# Changing a minibinder against a plant SCP2 domain

The target is an SCP2 sterol-binding domain-containing protein from Mesangiospermae.

Target sequence: MASSDLKSAALMDQMKAHFSTDAGKAITKKIGLVYQINIAPKKIGFNEEIYVVDLKKGEVTKGPYEGGKPDATFSFTDADFIKIATGKMNPQFAFMRGAMKVKGSLSAAQKFTPDIFPKPSKM

Starting binder: SEEEEEKRMSAVKEFFRRLIKAKSKKEIEKAIEDLKKKQPKVYENNSEFIEEQAELLYSKGSPEKKKEFLEFIKKIESQ

Co-folded model of the target and the binder:
Amino acid sequence: MASSDLKSAALMDQMKAHFSTDAGKAITKKIGLVYQINIAPKKIGFNEEIYVVDLKKGEVTKGPYEGGKPDATFSFTDADFIKIATGKMNPQFAFMRGAMKVKGSLSAAQKFTPDIFPKPSKM
Amino acid sequence: SEEEEEKRMSAVKEFFRRLIKAKSKKEIEKAIEDLKKKQPKVYENNSEFIEEQAELLYSKGSPEKKKEFLEFIKKIESQ
Repeated sequence: MASSDLKSAALMDQMKAHFSTDAGKAITKKIGLVYQINIAPKKIGFNEEIYVVDLKKGEVTKGPYEGGKPDATFSFTDADFIKIATGKMNPQFAFMRGAMKVKGSLSAAQKFTPDIFPKPSKM
Repeated sequence: SEEEEEKRMSAVKEFFRRLIKAKSKKEIEKAIEDLKKKQPKVYENNSEFIEEQAELLYSKGSPEKKKEFLEFIKKIESQ
């Protein structure tokens, strides 16, 4: 169980576990990129916690990417990231509403899809 | 409302289409300025990204970059 001041920390743990499943392994293989995700408690750019979602290795780690330059970096508030990870807001919609800041390659950013997150469990 | 959300999506789609069609730096600057007025939060959160993509499209003129923009527009339209 992850601990953090952010609610998104639990979602990062769920994403890490997702990458060990058949569906998670399929999406890491399909995308094969490295994303950095910055989560702000209230306002993008302030007091952000940094996570790396490494879809080449199927890993989620806390802290800045030390293997070079990520293919894309996304910034969200904690509340908006939760909406995206739980399927209540898709990434393109988040970008259009200004709920998502994007840095890096447009092609890499476009591959950031809801499949990266586990589907809501009913089991 | 649903109408206001459609207006936001329309403004962003129009912006990227204007970038693809732009034939001068002034047309790109106008498109960015209009986006800033219509959707200031999108611009504020993404100004560096927007300016970089616009510069790459104009200065390099790459068919690959134009294709990226077209694919992005398609994804917006399918949402």

All structures and outcomes here are computed predictions, with no laboratory measurement behind them.

## 1. V12I/E68Q/K75R

The first design makes the binder changes V12I/E68Q/K75R, and predicted binding worsens. In the starting binder, V12 rests on target M96, E68 lies against target S107, and both K75 and the backbone of E68 hydrogen-bond to target Q110. The replacements look conservative, but the variant cannot be placed reliably, so the cause is unclear. The start remains the reference, the best design so far.

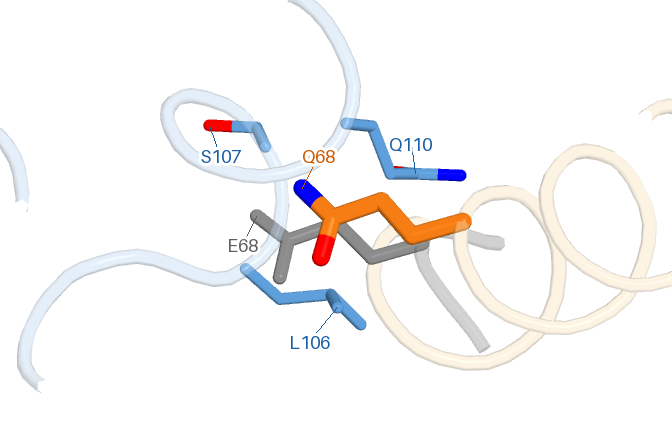
E68Q near target L106, S107 and Q110, with the old side chain gray, the new one orange and target residues blue. Dashes in these pictures mark polar contacts in a single prediction; the text counts only contacts that most of the models share.

## 2. R8D/V42L

In this binder, R8D/V42L boosts predicted binding. R8, on helix 1, held a positive charge near target R97, and aspartate probably relieves that repulsion while making little contact itself. On helix 3, V42 leaned on target R97, whereas the longer leucine reaches the hydrophobic target residues F95 and M96. Either change could explain the gain, which comes despite lost contacts at binder F16 and K41. This becomes the reference.

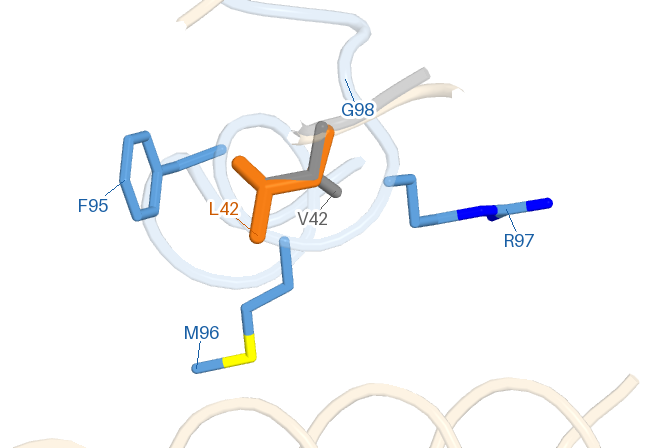
V42L beside target F95, M96, R97 and G98.

## 3. L42I/N46Q/E68A

Compared with the reference, L42I/N46Q/E68A is predicted to reduce affinity sharply. Binder N46 hydrogen-bonds to the target backbone at M100 and V102, a geometry that the longer glutamine might spoil. But the packing of binder L42 and E68 is also at stake, and no dependable pose emerges to separate these effects.

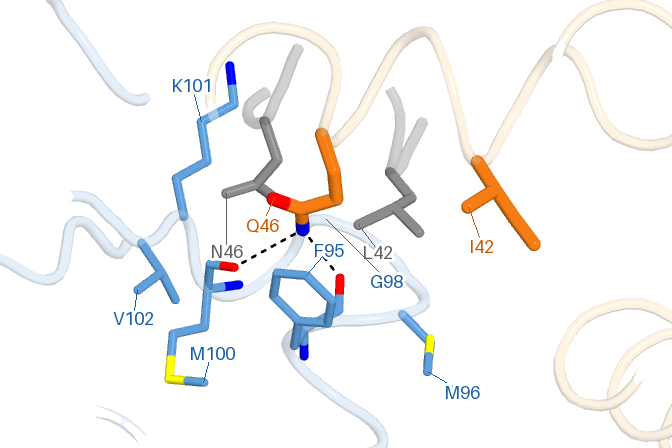
N46Q and L42I with target F95, M96, M100 and V102.

## 4. E68F/E71N

For E68F/E71N, the computed effect is strongly unfavorable. On the reference's helix 4, E68 meets target S107 and E71 only grazes target Q110. A bulky ring may suit this polar edge poorly, though the variant's placement is too uncertain to tell.

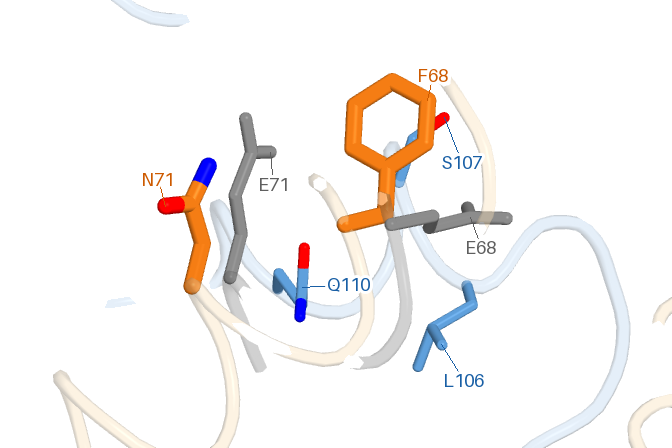
E68F and E71N near target L106, S107 and Q110.

## 5. F72Y/K75F

Next comes F72Y/K75F, and predicted binding improves greatly. Tyrosine keeps the ring's packing against target L106 and Q110, gives up target F95, and adds a hydrogen bond to target Q92. At binder position 75, lysine's bond to the target Q110 backbone gives way to a ring lying against target Q92 and Q110.

Flat glutamine amides can stack against aromatic rings, so both changes plausibly help by engaging target Q92. Binder D8 also settles against target M96. Both changes are carried forward.

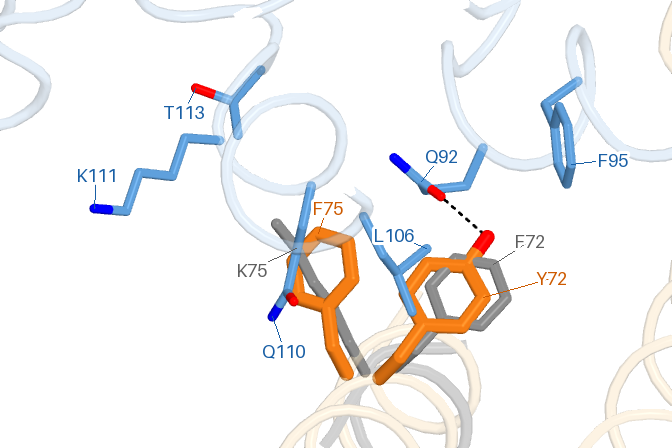
F72Y and K75F with target Q92, F95, L106 and Q110.

## 6. L42F/F75E

On this new reference, L42F/F75E greatly reduces modelled binding. Binder F42 still meets target F95 and M96, but E75 hardly reaches target Q92 and Q110, and binder Y72 loses its hydrogen bond. Losing the ring at 75 is a likely contributor, and new contacts from binder K41 and Q79 do not compensate.

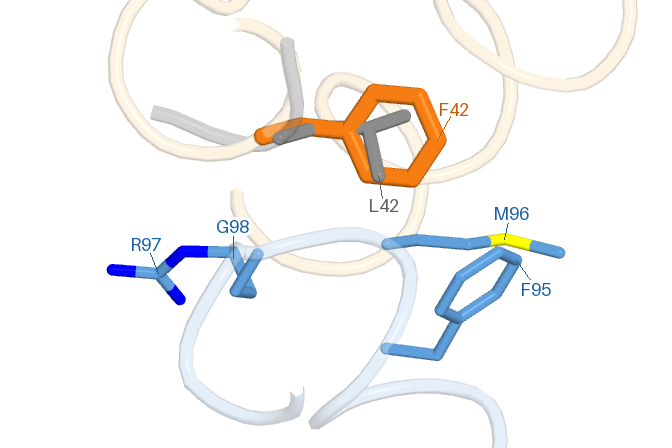
L42F beside target F95, M96, R97 and G98.

## 7. F75L/I76V

F75L/I76V is predicted to lower affinity relative to the reference. Leucine keeps the ring's partners, target Q92 and Q110, while the shorter valine holds target M96 but loses target Q92. Both side chains remain hydrophobic, suggesting that size and shape matter too.

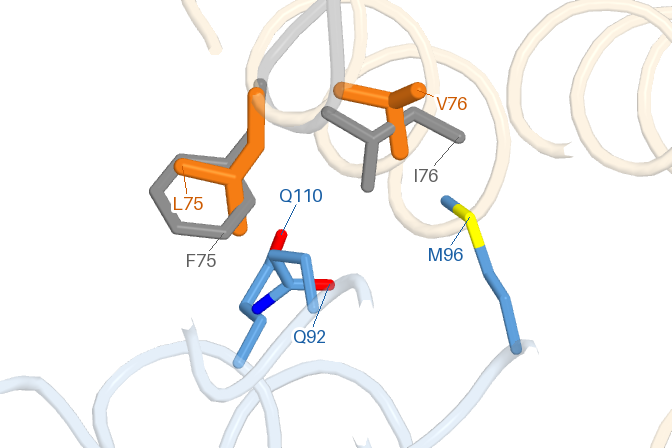
F75L and I76V with target Q92, M96 and Q110.

## 8. K41I/L42F

The expected effect of K41I/L42F on binding is unfavorable. Both new side chains gain packing against target G98, and binder K13, F16 and Y72 add contacts. Meanwhile, binder D8 and N46 lose some packing, and Q79 loses its hydrogen bond to target N90. The larger ring may shift how the binder sits, although the contacts alone do not settle it.

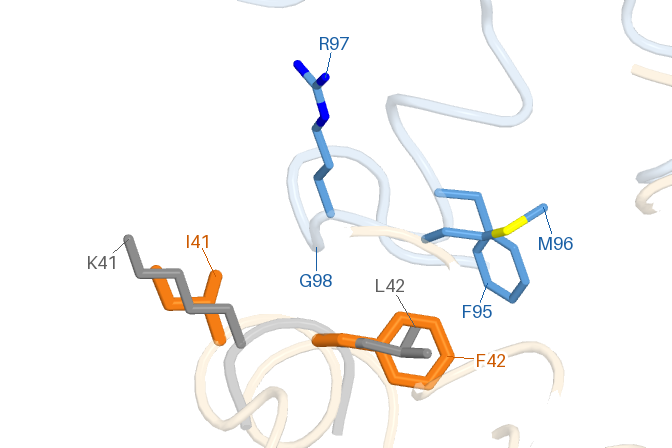
L42F and K41I near target F95, M96, R97 and G98.

## 9. L42E/E71G/F75L

With L42E/E71G/F75L, predicted binding falls steeply, and there is no trustworthy pose. Glutamate would bring a charge to the hydrophobic target residues F95 and M96, glycine tends to destabilize helices, and leucine removes the ring beside target Q92. Any of these could contribute.

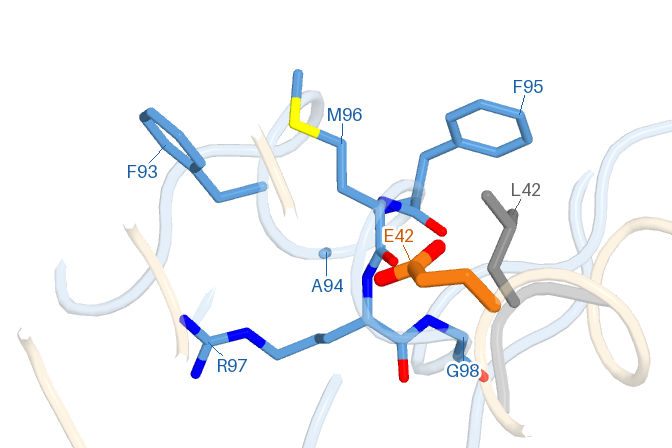
L42E, laid onto the earlier design's pose, near target F95, M96 and R97.

## 10. F49S/E71Y/Y72W

Here F49S/E71Y/Y72W severely weakens computed binding. Binder F49 normally covers target F95, V102 and L106, a hydrophobic patch that serine is too small and polar to fill. Tryptophan also removes the hydroxyl at binder position 72, while tyrosine adds bulk at the peripheral position 71. With the pose uncertain, these remain possible explanations.

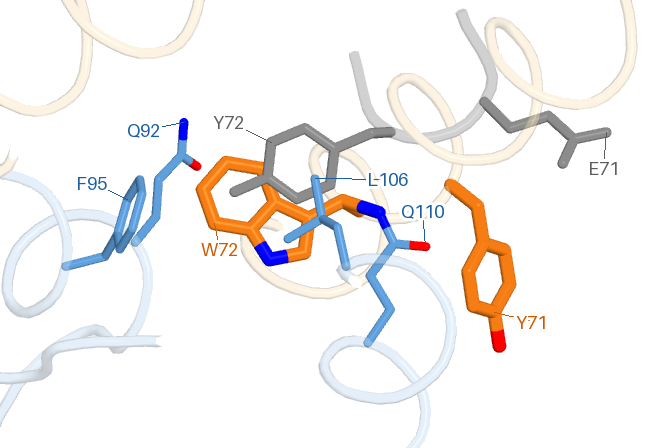
Y72W and E71Y with target Q92, F95, L106 and Q110.

## 11. E5D/Q39L/P63K

Against the reference, E5D/Q39L/P63K is predicted to enhance affinity. Binder D5 keeps contact with target F93 and forms a salt bridge to target R97, which E5 made at the start but lacks in the reference. Binder Y72 also gains packing against target Q92.

Binder position 39 still only brushes target M96, and 63 has no lasting contact. The salt bridge is the most visible explanation, but replacing proline could also steady helix 4. All three changes enter the reference.

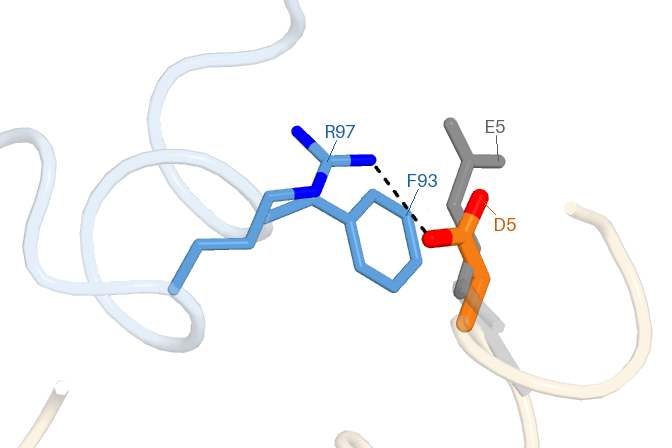
E5D beside target F93 and R97.

## 12. F16I/F49W/I76T

F16I/F49W/I76T comes out strongly unfavorable for predicted binding. Tryptophan keeps the contacts of binder F49, adds target K103 and hydrogen-bonds to the target G104 backbone. However, I16 loses target L106, T76 loses its packing on target Q92 and M96, and binder Q79 lets go of target N90 and Q92. Those losses may mask any benefit from tryptophan.

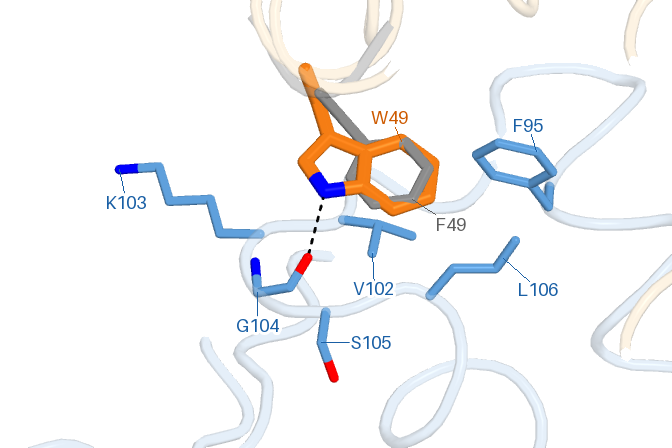
F49W with target F95, V102, K103, G104 and L106.

## 13. L42K/F49M

The next design is L42K/F49M, and modelled binding worsens greatly. Both original side chains press against target F95. A charge at one and a flexible chain at the other probably weaken that hydrophobic cluster, but no reliable pose confirms it.

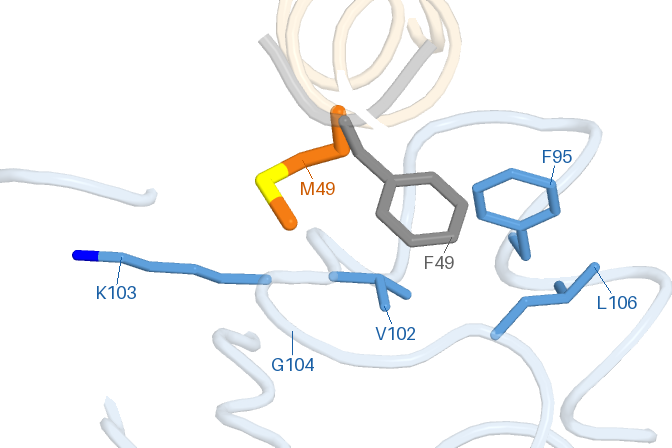
F49M, laid onto the earlier design's pose, near target F95, V102 and L106.

## 14. Y72F/F75Y

In this binder, Y72F/F75Y sharply reduces predicted binding. The pair simply moves a hydroxyl from one ring to the other, yet both rings lose target Q92 while keeping target Q110. Binder I76 also slips off target M96. The placement of that hydroxyl appears to matter a great deal.

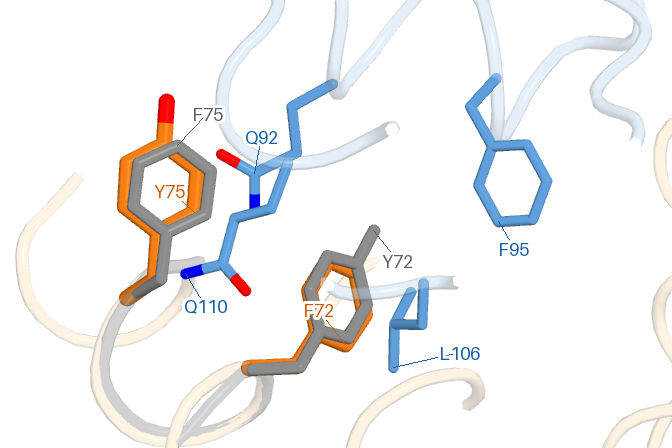
Y72F and F75Y with target Q92, F95, L106 and Q110.

## 15. D5E/F16I/Y72F

D5E/F16I/Y72F is predicted to leave affinity far below the reference. Each change removes an interaction: the salt bridge to target R97, the packing on target L106 and the hydrogen bond to target Q92, respectively. A new bond from binder Q53 to the target G104 backbone does not make up the difference.

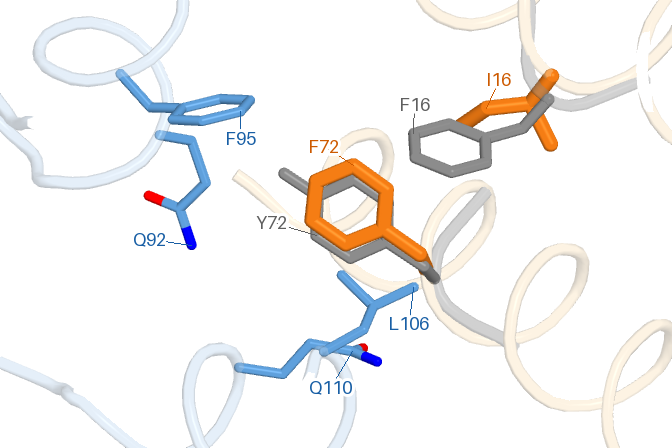
Y72F and F16I near target Q92, F95, L106 and Q110.

## 16. E68A/Y72F

For E68A/Y72F, the computed effect on binding is very unfavorable. Alanine loses target S107, and F72 merely skims target Q110. Binder I76 and Q79 lose contacts too. Every design that reverts Y72 to phenylalanine fares much worse, which points to its hydroxyl, although that change is never made alone.

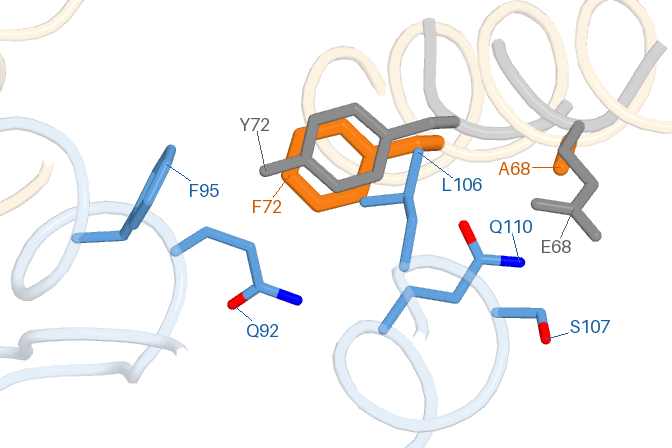
Y72F and E68A with target Q92, L106, S107 and Q110.

## 17. D8L/F75M/I76A

With D8L/F75M/I76A, expected binding drops heavily. Binder L8 touches target M96 as aspartate did, but M75 loses target Q92, and A76 scarcely reaches target Q92 or M96. Binder L42 also loses target M96. As in design 7, trimming positions 75 and 76 seems to loosen the fit.

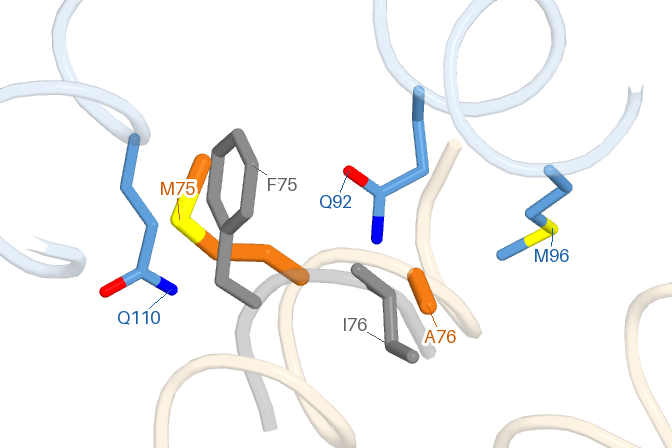
F75M and I76A beside target Q92, M96 and Q110.

## 18. D8V/E68D

D8V/E68D leaves predicted binding about the same. Valine extends contact from target M96 to target F93 and R97, while the shorter D68 leaves target S107 and binder I76 loses target M96. Gains and losses may cancel, or both may be minor. The reference stays.

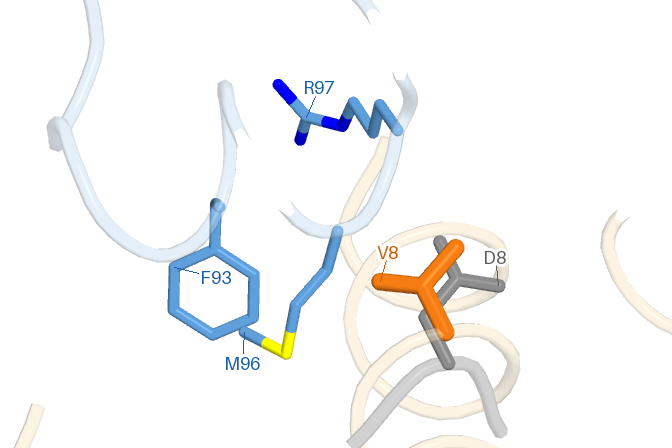
D8V near target F93, M96 and R97.

## What this target wants

The best design is number 11, predicted to bind far better than the start. It carries E5D/R8D/Q39L/V42L/P63K/F72Y/K75F.

Final binder: SEEEDEKDMSAVKEFFRRLIKAKSKKEIEKAIEDLKKKLPKLYENNSEFIEEQAELLYSKGSKEKKKEFLEYIKFIESQ

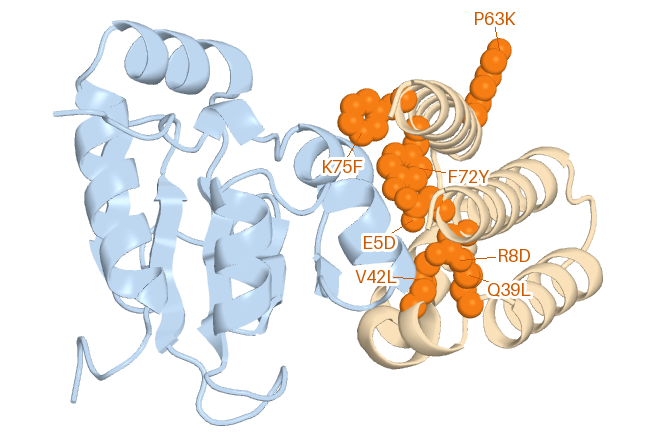
The final complex, with the target pale blue, the binder pale orange and side chains that differ from the start as orange spheres.

Because changes always came in groups, preferences at single positions are inferences. The predictions favor hydrophobic cover for target F95, M96, V102 and L106: leucine at binder position 42 and phenylalanine at 49, supported by binder M9, V12, F16 and F69. Alongside them, binder N45 and N46 supply short amides that hydrogen-bond to the target backbone.

Around target Q92 and Q110, the predictions favor a hydrogen-bonding tyrosine at binder position 72, a phenylalanine ring at 75 and the full bulk of isoleucine at 76. Near target R97, they favor aspartate at binder position 5 and no positive charge at 8, where aspartate and valine both appear acceptable.

They weigh against charge or an aromatic ring at binder position 42, smaller side chains at 16, 49, 75 or 76, and loss of the hydroxyl at 72. Added contacts repeatedly fail to improve predicted binding when existing ones are lost in exchange.